Mutating a minibinder against a molybdopterin synthase sulfur carrier subunit

The target was the molybdopterin synthase sulfur carrier subunit from Alphaproteobacteria.

Target sequence: MADILYFGRLSDVTGKDSEKLDIPAAITDTAALRRWLDEEKSADGAFLDKSVRLAINNEIVVDPHPVSRSDEIAFMPPVGGG

Starting binder sequence: MSPSERERQRLALKQLGFDLGLLSEELGLKISFTFEAVAAAPEAAGRARRILDRIVRDRGSLSREELSRMVREAVEIIIEGARAAQ

Here is the predicted structure of the unmutated complex.
Amino acid sequence: MADILYFGRLSDVTGKDSEKLDIPAAITDTAALRRWLDEEKSADGAFLDKSVRLAINNEIVVDPHPVSRSDEIAFMPPVGGG
Amino acid sequence: MSPSERERQRLALKQLGFDLGLLSEELGLKISFTFEAVAAAPEAAGRARRILDRIVRDRGSLSREELSRMVREAVEIIIEGARAAQ
Repeated sequence: MADILYFGRLSDVTGKDSEKLDIPAAITDTAALRRWLDEEKSADGAFLDKSVRLAINNEIVVDPHPVSRSDEIAFMPPVGGG
Repeated sequence: MSPSERERQRLALKQLGFDLGLLSEELGLKISFTFEAVAAAPEAAGRARRILDRIVRDRGSLSREELSRMVREAVEIIIEGARAAQ
């Protein structure tokens, strides 16, 4: 299972600071992950916003970036832009 | 410290490291530290967080050079704190 961390306003969108999710095998990169997670959480585009950055296992990345089903994945809205 | 307090602290320390990383990227700085360093010295992390809060509050009135110095200062505080914790 993946560990998903929700920073800033995303914790309000999901109602959680973090969770473990079983990401479908077809989701193999951050762009696909954003689309799937946005729909899964009924987030109305909050995860699709390109100002929200991602880190995979503590490494800040650029879309698209590979993901695996055991990664820790952080979604980070802009600094101070809550 | 309770398990939920430890988790909140862990997430706060990750947010600090990510915020420093993103600001460094925006400012074109070469910054090298680990999340282990951030976690090793929570008091230093608190001081670094206060610097970042000042950046967020004041960035409209600060030059790029001033912002860069403040980010470097925050990183040095973390590195020095981690060293002292060893």

All structures and changes in binding described here were computed from predicted interfaces, and none was measured.

Round 1 tried L22Y in the binder's first helix, where Leu22 lay against the target's Arg53, Ile60 and Met76. The mutation was expected to reduce affinity sharply. Tyrosine kept Arg53 and reached Val79 but lost Ile60 and Met76, suggesting that its long, flat ring could not settle where the branched leucine had.

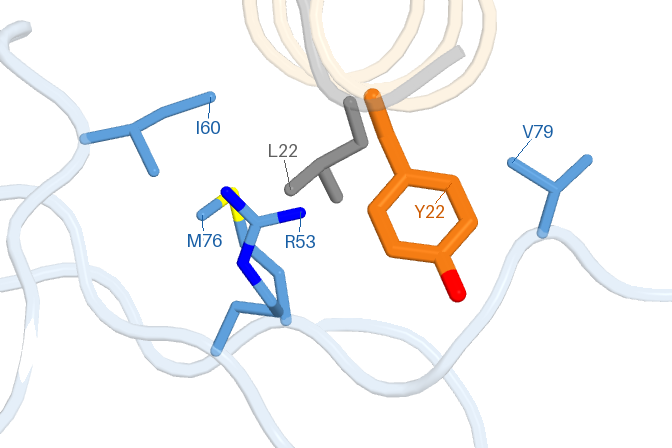
L22Y with the old side chain in gray, the new one in orange and target residues Arg53, Ile60, Met76 and Val79 in blue. Here and below, any dashes link polar atoms that lie close in one sampled model; the discussion ignores those that don't recur across predictions.

In round 2, K14E replaced a first-helix lysine that touched the target's Leu5, hydrogen-bonded to Asn58 and formed a salt bridge with Glu72. The modelled interaction became far weaker. No reliable binding arrangement emerged, so the new contacts were unknown, but a negative charge facing Glu72 would plausibly turn attraction into repulsion.

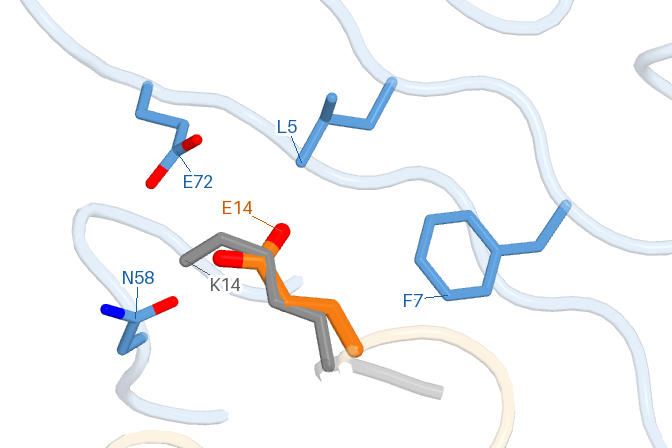
K14E beside target residues Leu5, Phe7, Asn58 and Glu72.

Round 3 exchanged the same lysine, with its links to the target's Asn58 and Glu72, for neutral asparagine (K14N). This was predicted to be severely damaging, and again the binder could not be placed with confidence. Repulsion alone therefore seemed an incomplete explanation: the site probably needed lysine's positive charge, its reach, or both.

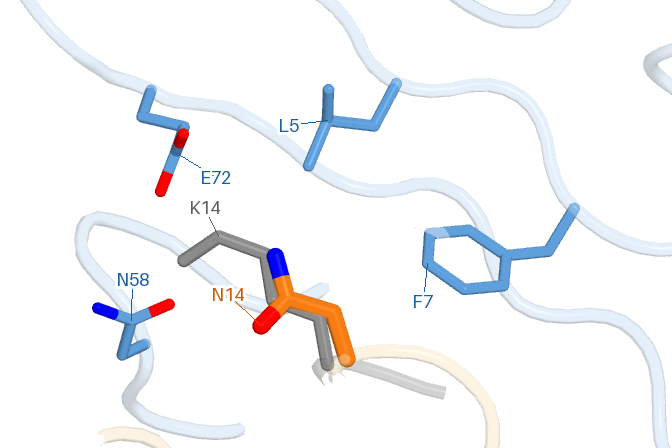
K14N beside target residues Leu5, Phe7, Asn58 and Glu72.

With L22A, round 4 shortened the leucine that met the target's Arg53, Ile60 and Met76. The variant was expected to be a much weaker binder. Alanine only grazed Arg53 and Ile60 and missed Met76. Taken with the tyrosine result, this pointed to a hydrophobic site that needed filling with a side chain of the right size and shape.

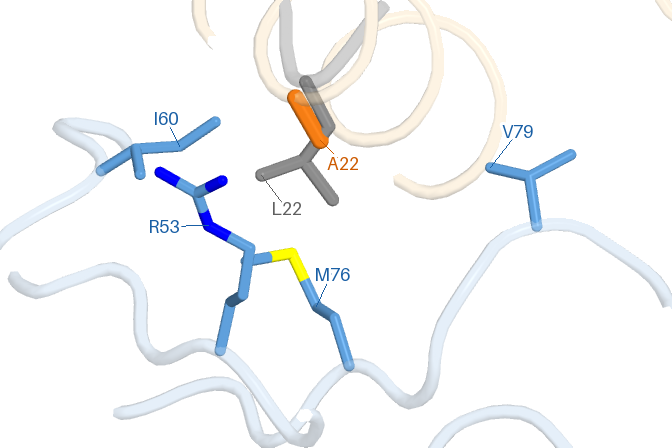
L22A with target residues Arg53, Ile60, Met76 and Val79.

Round 5 made D19E, lengthening a first-helix aspartate that rested on the target's Val79. The mutation was predicted to be tolerated, with no clear gain. Glutamate kept both the charge and the Val79 contact, so the extra methylene apparently mattered little.

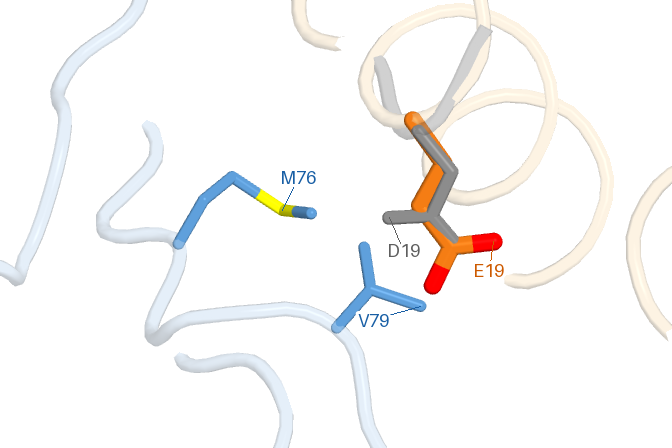
D19E near target residues Met76 and Val79.

Round 6 introduced L52V in the binder's third helix, at a leucine with no consistent target contact. It was expected to enhance affinity, and this design became the parent. Val52 itself only brushed the target's Val79, but binder Leu23 now leaned on that residue. The smaller side chain may have let the target's C-terminal loop sit closer to the binder, an indirect benefit.

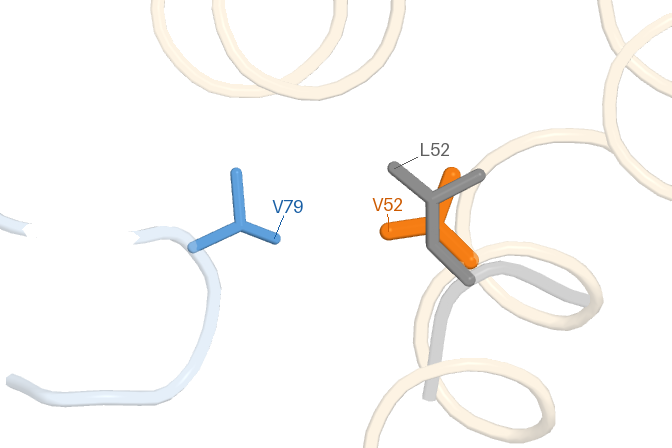
L52V and target residue Val79.

In round 7, L23K put a charge in place of the first-helix leucine that now met the target's Val79. The modelled interaction got weaker. Lysine found no lasting partner, and the binder also lost the contacts of Leu22 with Val79 and of Val56 with Gly80. A charged group probably disrupted the nonpolar surface holding this target loop.

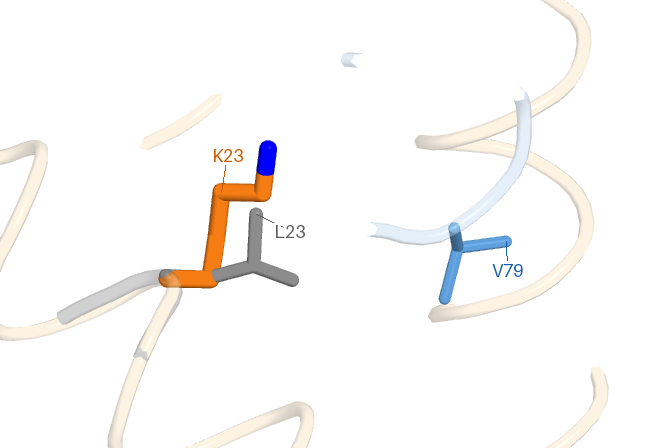
L23K and target residue Val79.

Round 8 added a methyl group with G21A, at a first-helix glycine that skimmed the target's Ile60. Predicted affinity was essentially unchanged, and the parent stayed. Alanine touched Ile60 just as lightly, while elsewhere binder Leu11 picked up the target's Asp17. There seemed to be room for a methyl but little for it to gain.

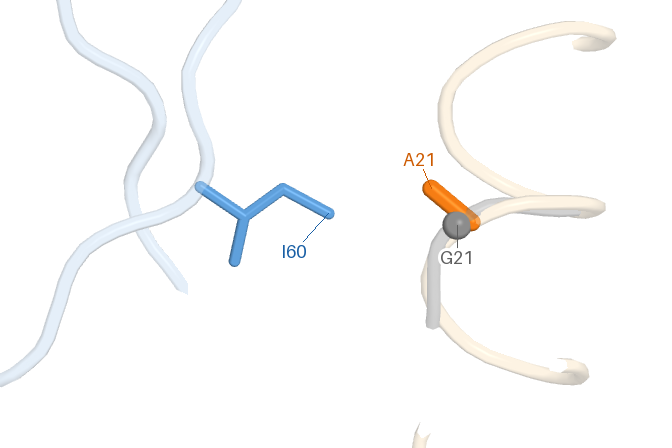
G21A beside target residue Ile60.

D19Y, in round 9, placed an aromatic ring where the binder's aspartate touched the target's Val79. It was expected to hurt badly. Tyr19 still met Val79, but binder Leu22 and Leu23 lost that residue, and Val56 lost the target's Gly80. Since glutamate had fitted, the bulky ring may have displaced the loop, although losing the negative charge could also have contributed.

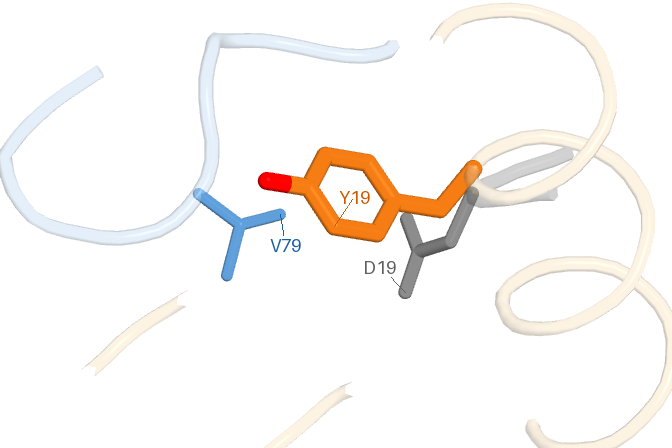
D19Y and target residue Val79.

Round 10 tested F35Y in the binder's second helix, where the phenylalanine lay against the target's Asn58. The modelled interaction was about as strong as the parent's. Tyrosine made the same contact, and its hydroxyl apparently added nothing useful.

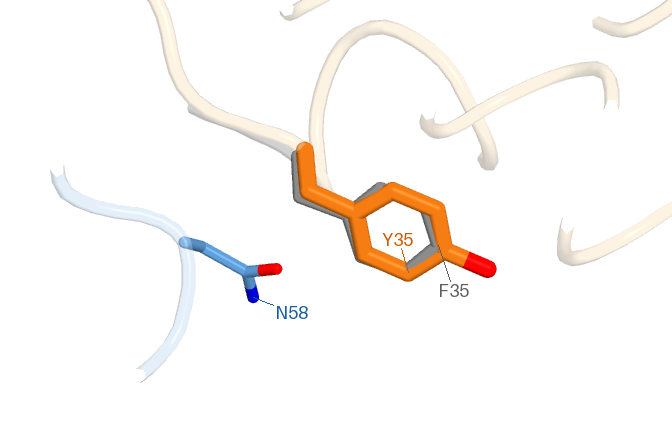
F35Y next to target residue Asn58.

Round 11 brought Q15W to a first-helix glutamine that sat against the target's Phe7. A large drop in affinity was predicted. The complex had no dependable pose from which to read a cause. The indole may simply have been too large for the space, despite having an aromatic neighbor.

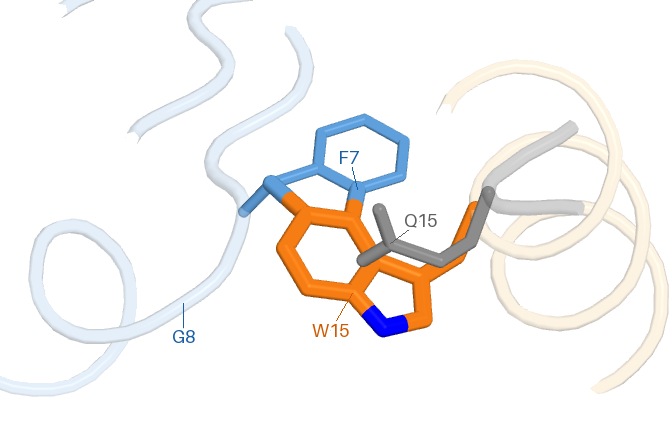
Q15W with target residues Phe7 and Gly8.

In round 12, G17F gave a side chain to a first-helix glycine that had no regular contact with the target. This was predicted to be advantageous, and it was carried forward with L52V as the new parent. Phe17 covered the target's Asn58, which binder Phe35 no longer touched, and binder Lys14 gained a contact with the target's Phe7. The ring probably filled open space beside Asn58, and replacing a flexible glycine may also have steadied the helix.

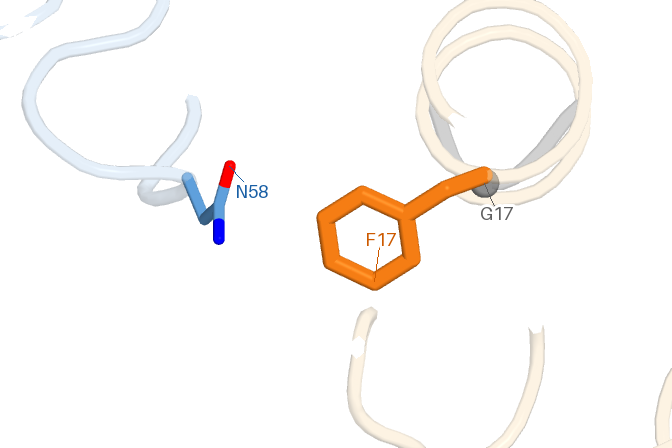
G17F next to target residue Asn58.

Round 13 enlarged a first-helix leucine that touched the target's Leu5 and Asp17, through L11W. Little change in affinity was expected, and the mutation was not kept. Tryptophan hydrogen-bonded to the backbone of the target's Tyr6 and Asp17 and lay against Phe7 and Asp17, but it left Leu5. These gains and losses may have cancelled out.

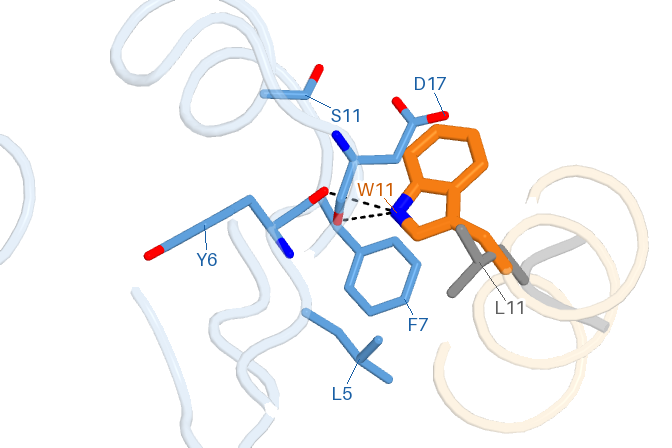
L11W among target residues Leu5, Tyr6, Phe7, Ser11 and Asp17.

Round 14 applied K14N to the current parent, whose lysine touched the target's Phe7, hydrogen-bonded to Asn58 and paired with Glu72. The result was expected to be a far weaker binder. This time the contacts could be read: asparagine retained Phe7 but lost the hydrogen bond and the salt bridge. That supported the idea that lysine's long, charged side chain anchored this part of the interface.

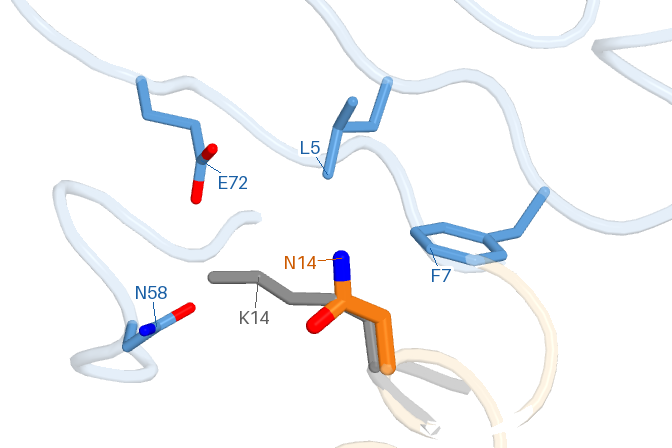
K14N in the updated parent, with target residues Leu5, Phe7, Asn58 and Glu72.

Round 15 swapped the binder leucine lying on the target's Val79 for its isomer (L23I). The exchange was predicted to be neutral. Isoleucine held the contact, and binder Arg59 gained a hydrogen bond to the Val79 backbone without evident benefit. Set beside the lysine result, this suggested that nonpolar character mattered more here than branching.

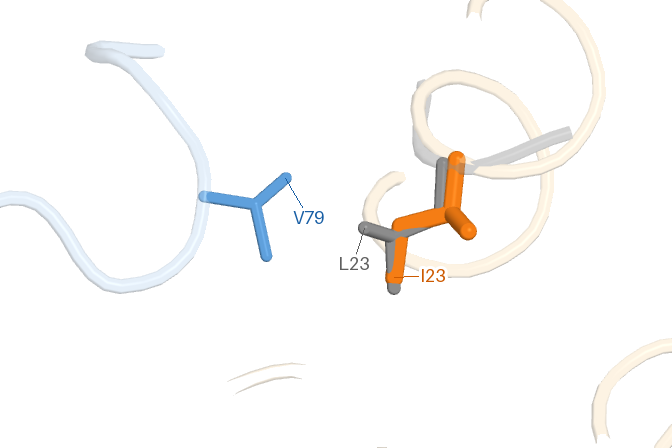
L23I and target residue Val79.

R59S followed in round 16, removing a third-helix arginine that touched the target's terminal Gly82. The modelled interaction held roughly steady. Serine made no persistent contact, so the arginine's hold on this probably mobile tail seemed to be worth little.

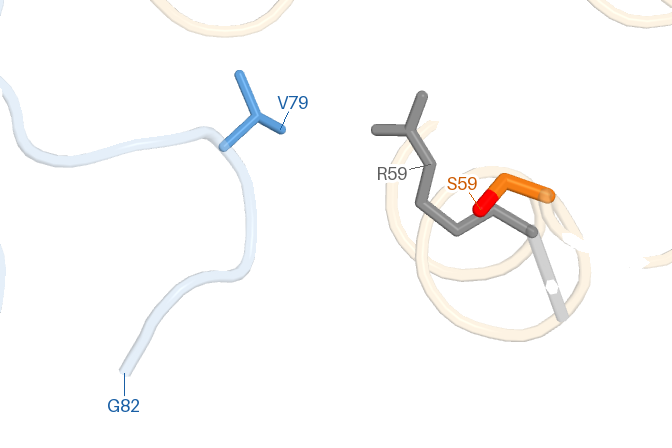
R59S with target residues Val79 and Gly82.

Round 17 tried G21Y at the binder glycine that lightly touched the target's Ile60. It was expected to reduce affinity. Tyr21 and binder Phe18 both gained packing against Ile60, and Phe35 regained the target's Asn58, while Lys14 lost the target's Phe7. The added contacts did not explain the decline, though a ring might have shifted the helix where a methyl had not.

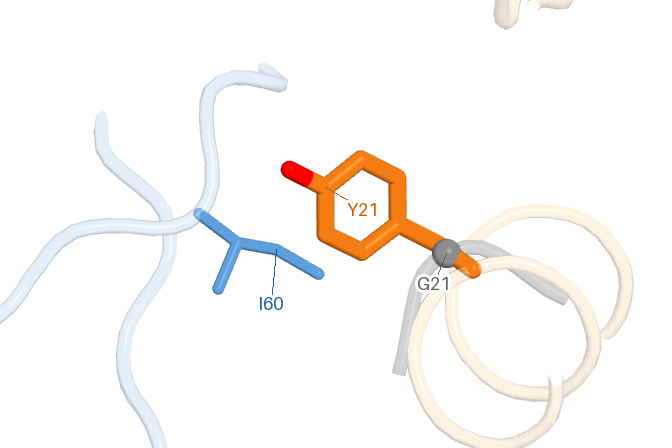
G21Y beside target residue Ile60.

In round 18, F18L trimmed the first-helix phenylalanine that sat among the target's Phe7, Ala55, Asn58, Ala74 and Met76. The mutation was predicted to be tolerated, leaving the parent in place. Leucine kept only Ala55 and Met76, while binder Lys14 gained packing against Asn58. Hydrophobic filling at the center of the patch was apparently enough without an aromatic ring.

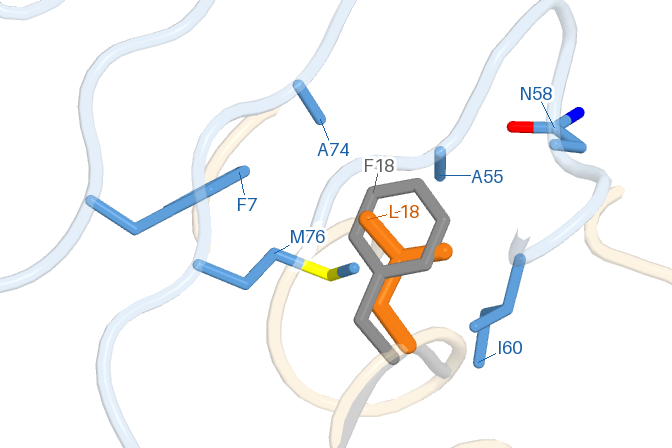
F18L among target residues Phe7, Ala55, Asn58, Ile60, Ala74 and Met76.

Round 19 made S4A near the start of the binder's first helix, where the serine had no stable target contact. It was expected neither to help nor to hurt. Alanine also stayed clear of the target, which probably accounted for the lack of effect.

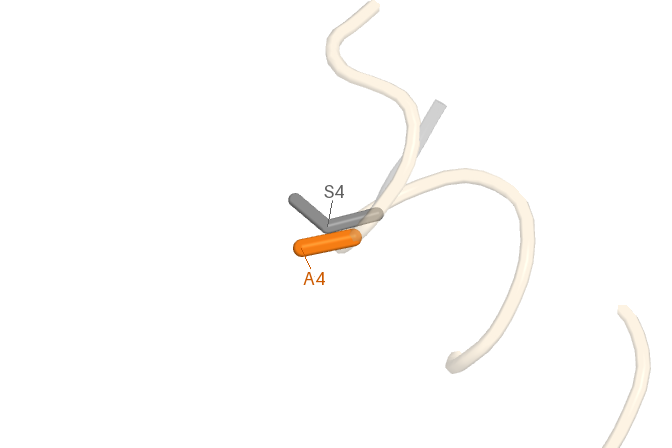
S4A, with no target residue near enough to be drawn.

The best design overall was the parent established in round 12, carrying G17F/L52V. Its interface was predicted with confidence, and it was expected to be a much stronger binder than the starting design.

Final binder sequence: MSPSERERQRLALKQLFFDLGLLSEELGLKISFTFEAVAAAPEAAGRARRIVDRIVRDRGSLSREELSRMVREAVEIIIEGARAAQ

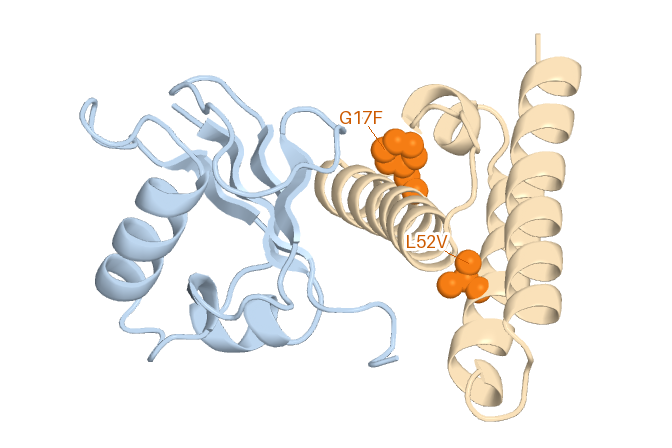
The final complex, with the target in pale blue, the binder in pale orange and the side chains changed by G17F/L52V as orange spheres.

The predictions favored a binder whose first helix laid hydrophobic side chains across the target's strands, with charged residues on either side. Binder position 14 needed lysine's reach to the target's Asn58 and Glu72, as neither glutamate nor asparagine could stand in. Position 22 favored leucine against Arg53, Ile60 and Met76, with alanine apparently too small and tyrosine poorly shaped. Position 18 accepted phenylalanine or leucine over Ala55 and Met76, and position 17 did better with phenylalanine on Asn58 than with glycine. The salt bridges from binder Arg10 to Glu72 and from binder Glu25 to Arg53 were present in both the starting and final models, but were never tested.

Around the target's Val79, the models favored leucine or isoleucine at binder position 23, valine over leucine at 52, and aspartate or glutamate at 19. They argued against lysine at 23, tryptophan at 15 and tyrosine at 19 or 21, while the substitutions tried at 4, 11, 35 and 59 made little difference. Extra contacts alone did not ensure higher predicted affinity, and added bulk was favored only at position 17, where the Lys14 salt bridge and the packing around Val79 stayed intact.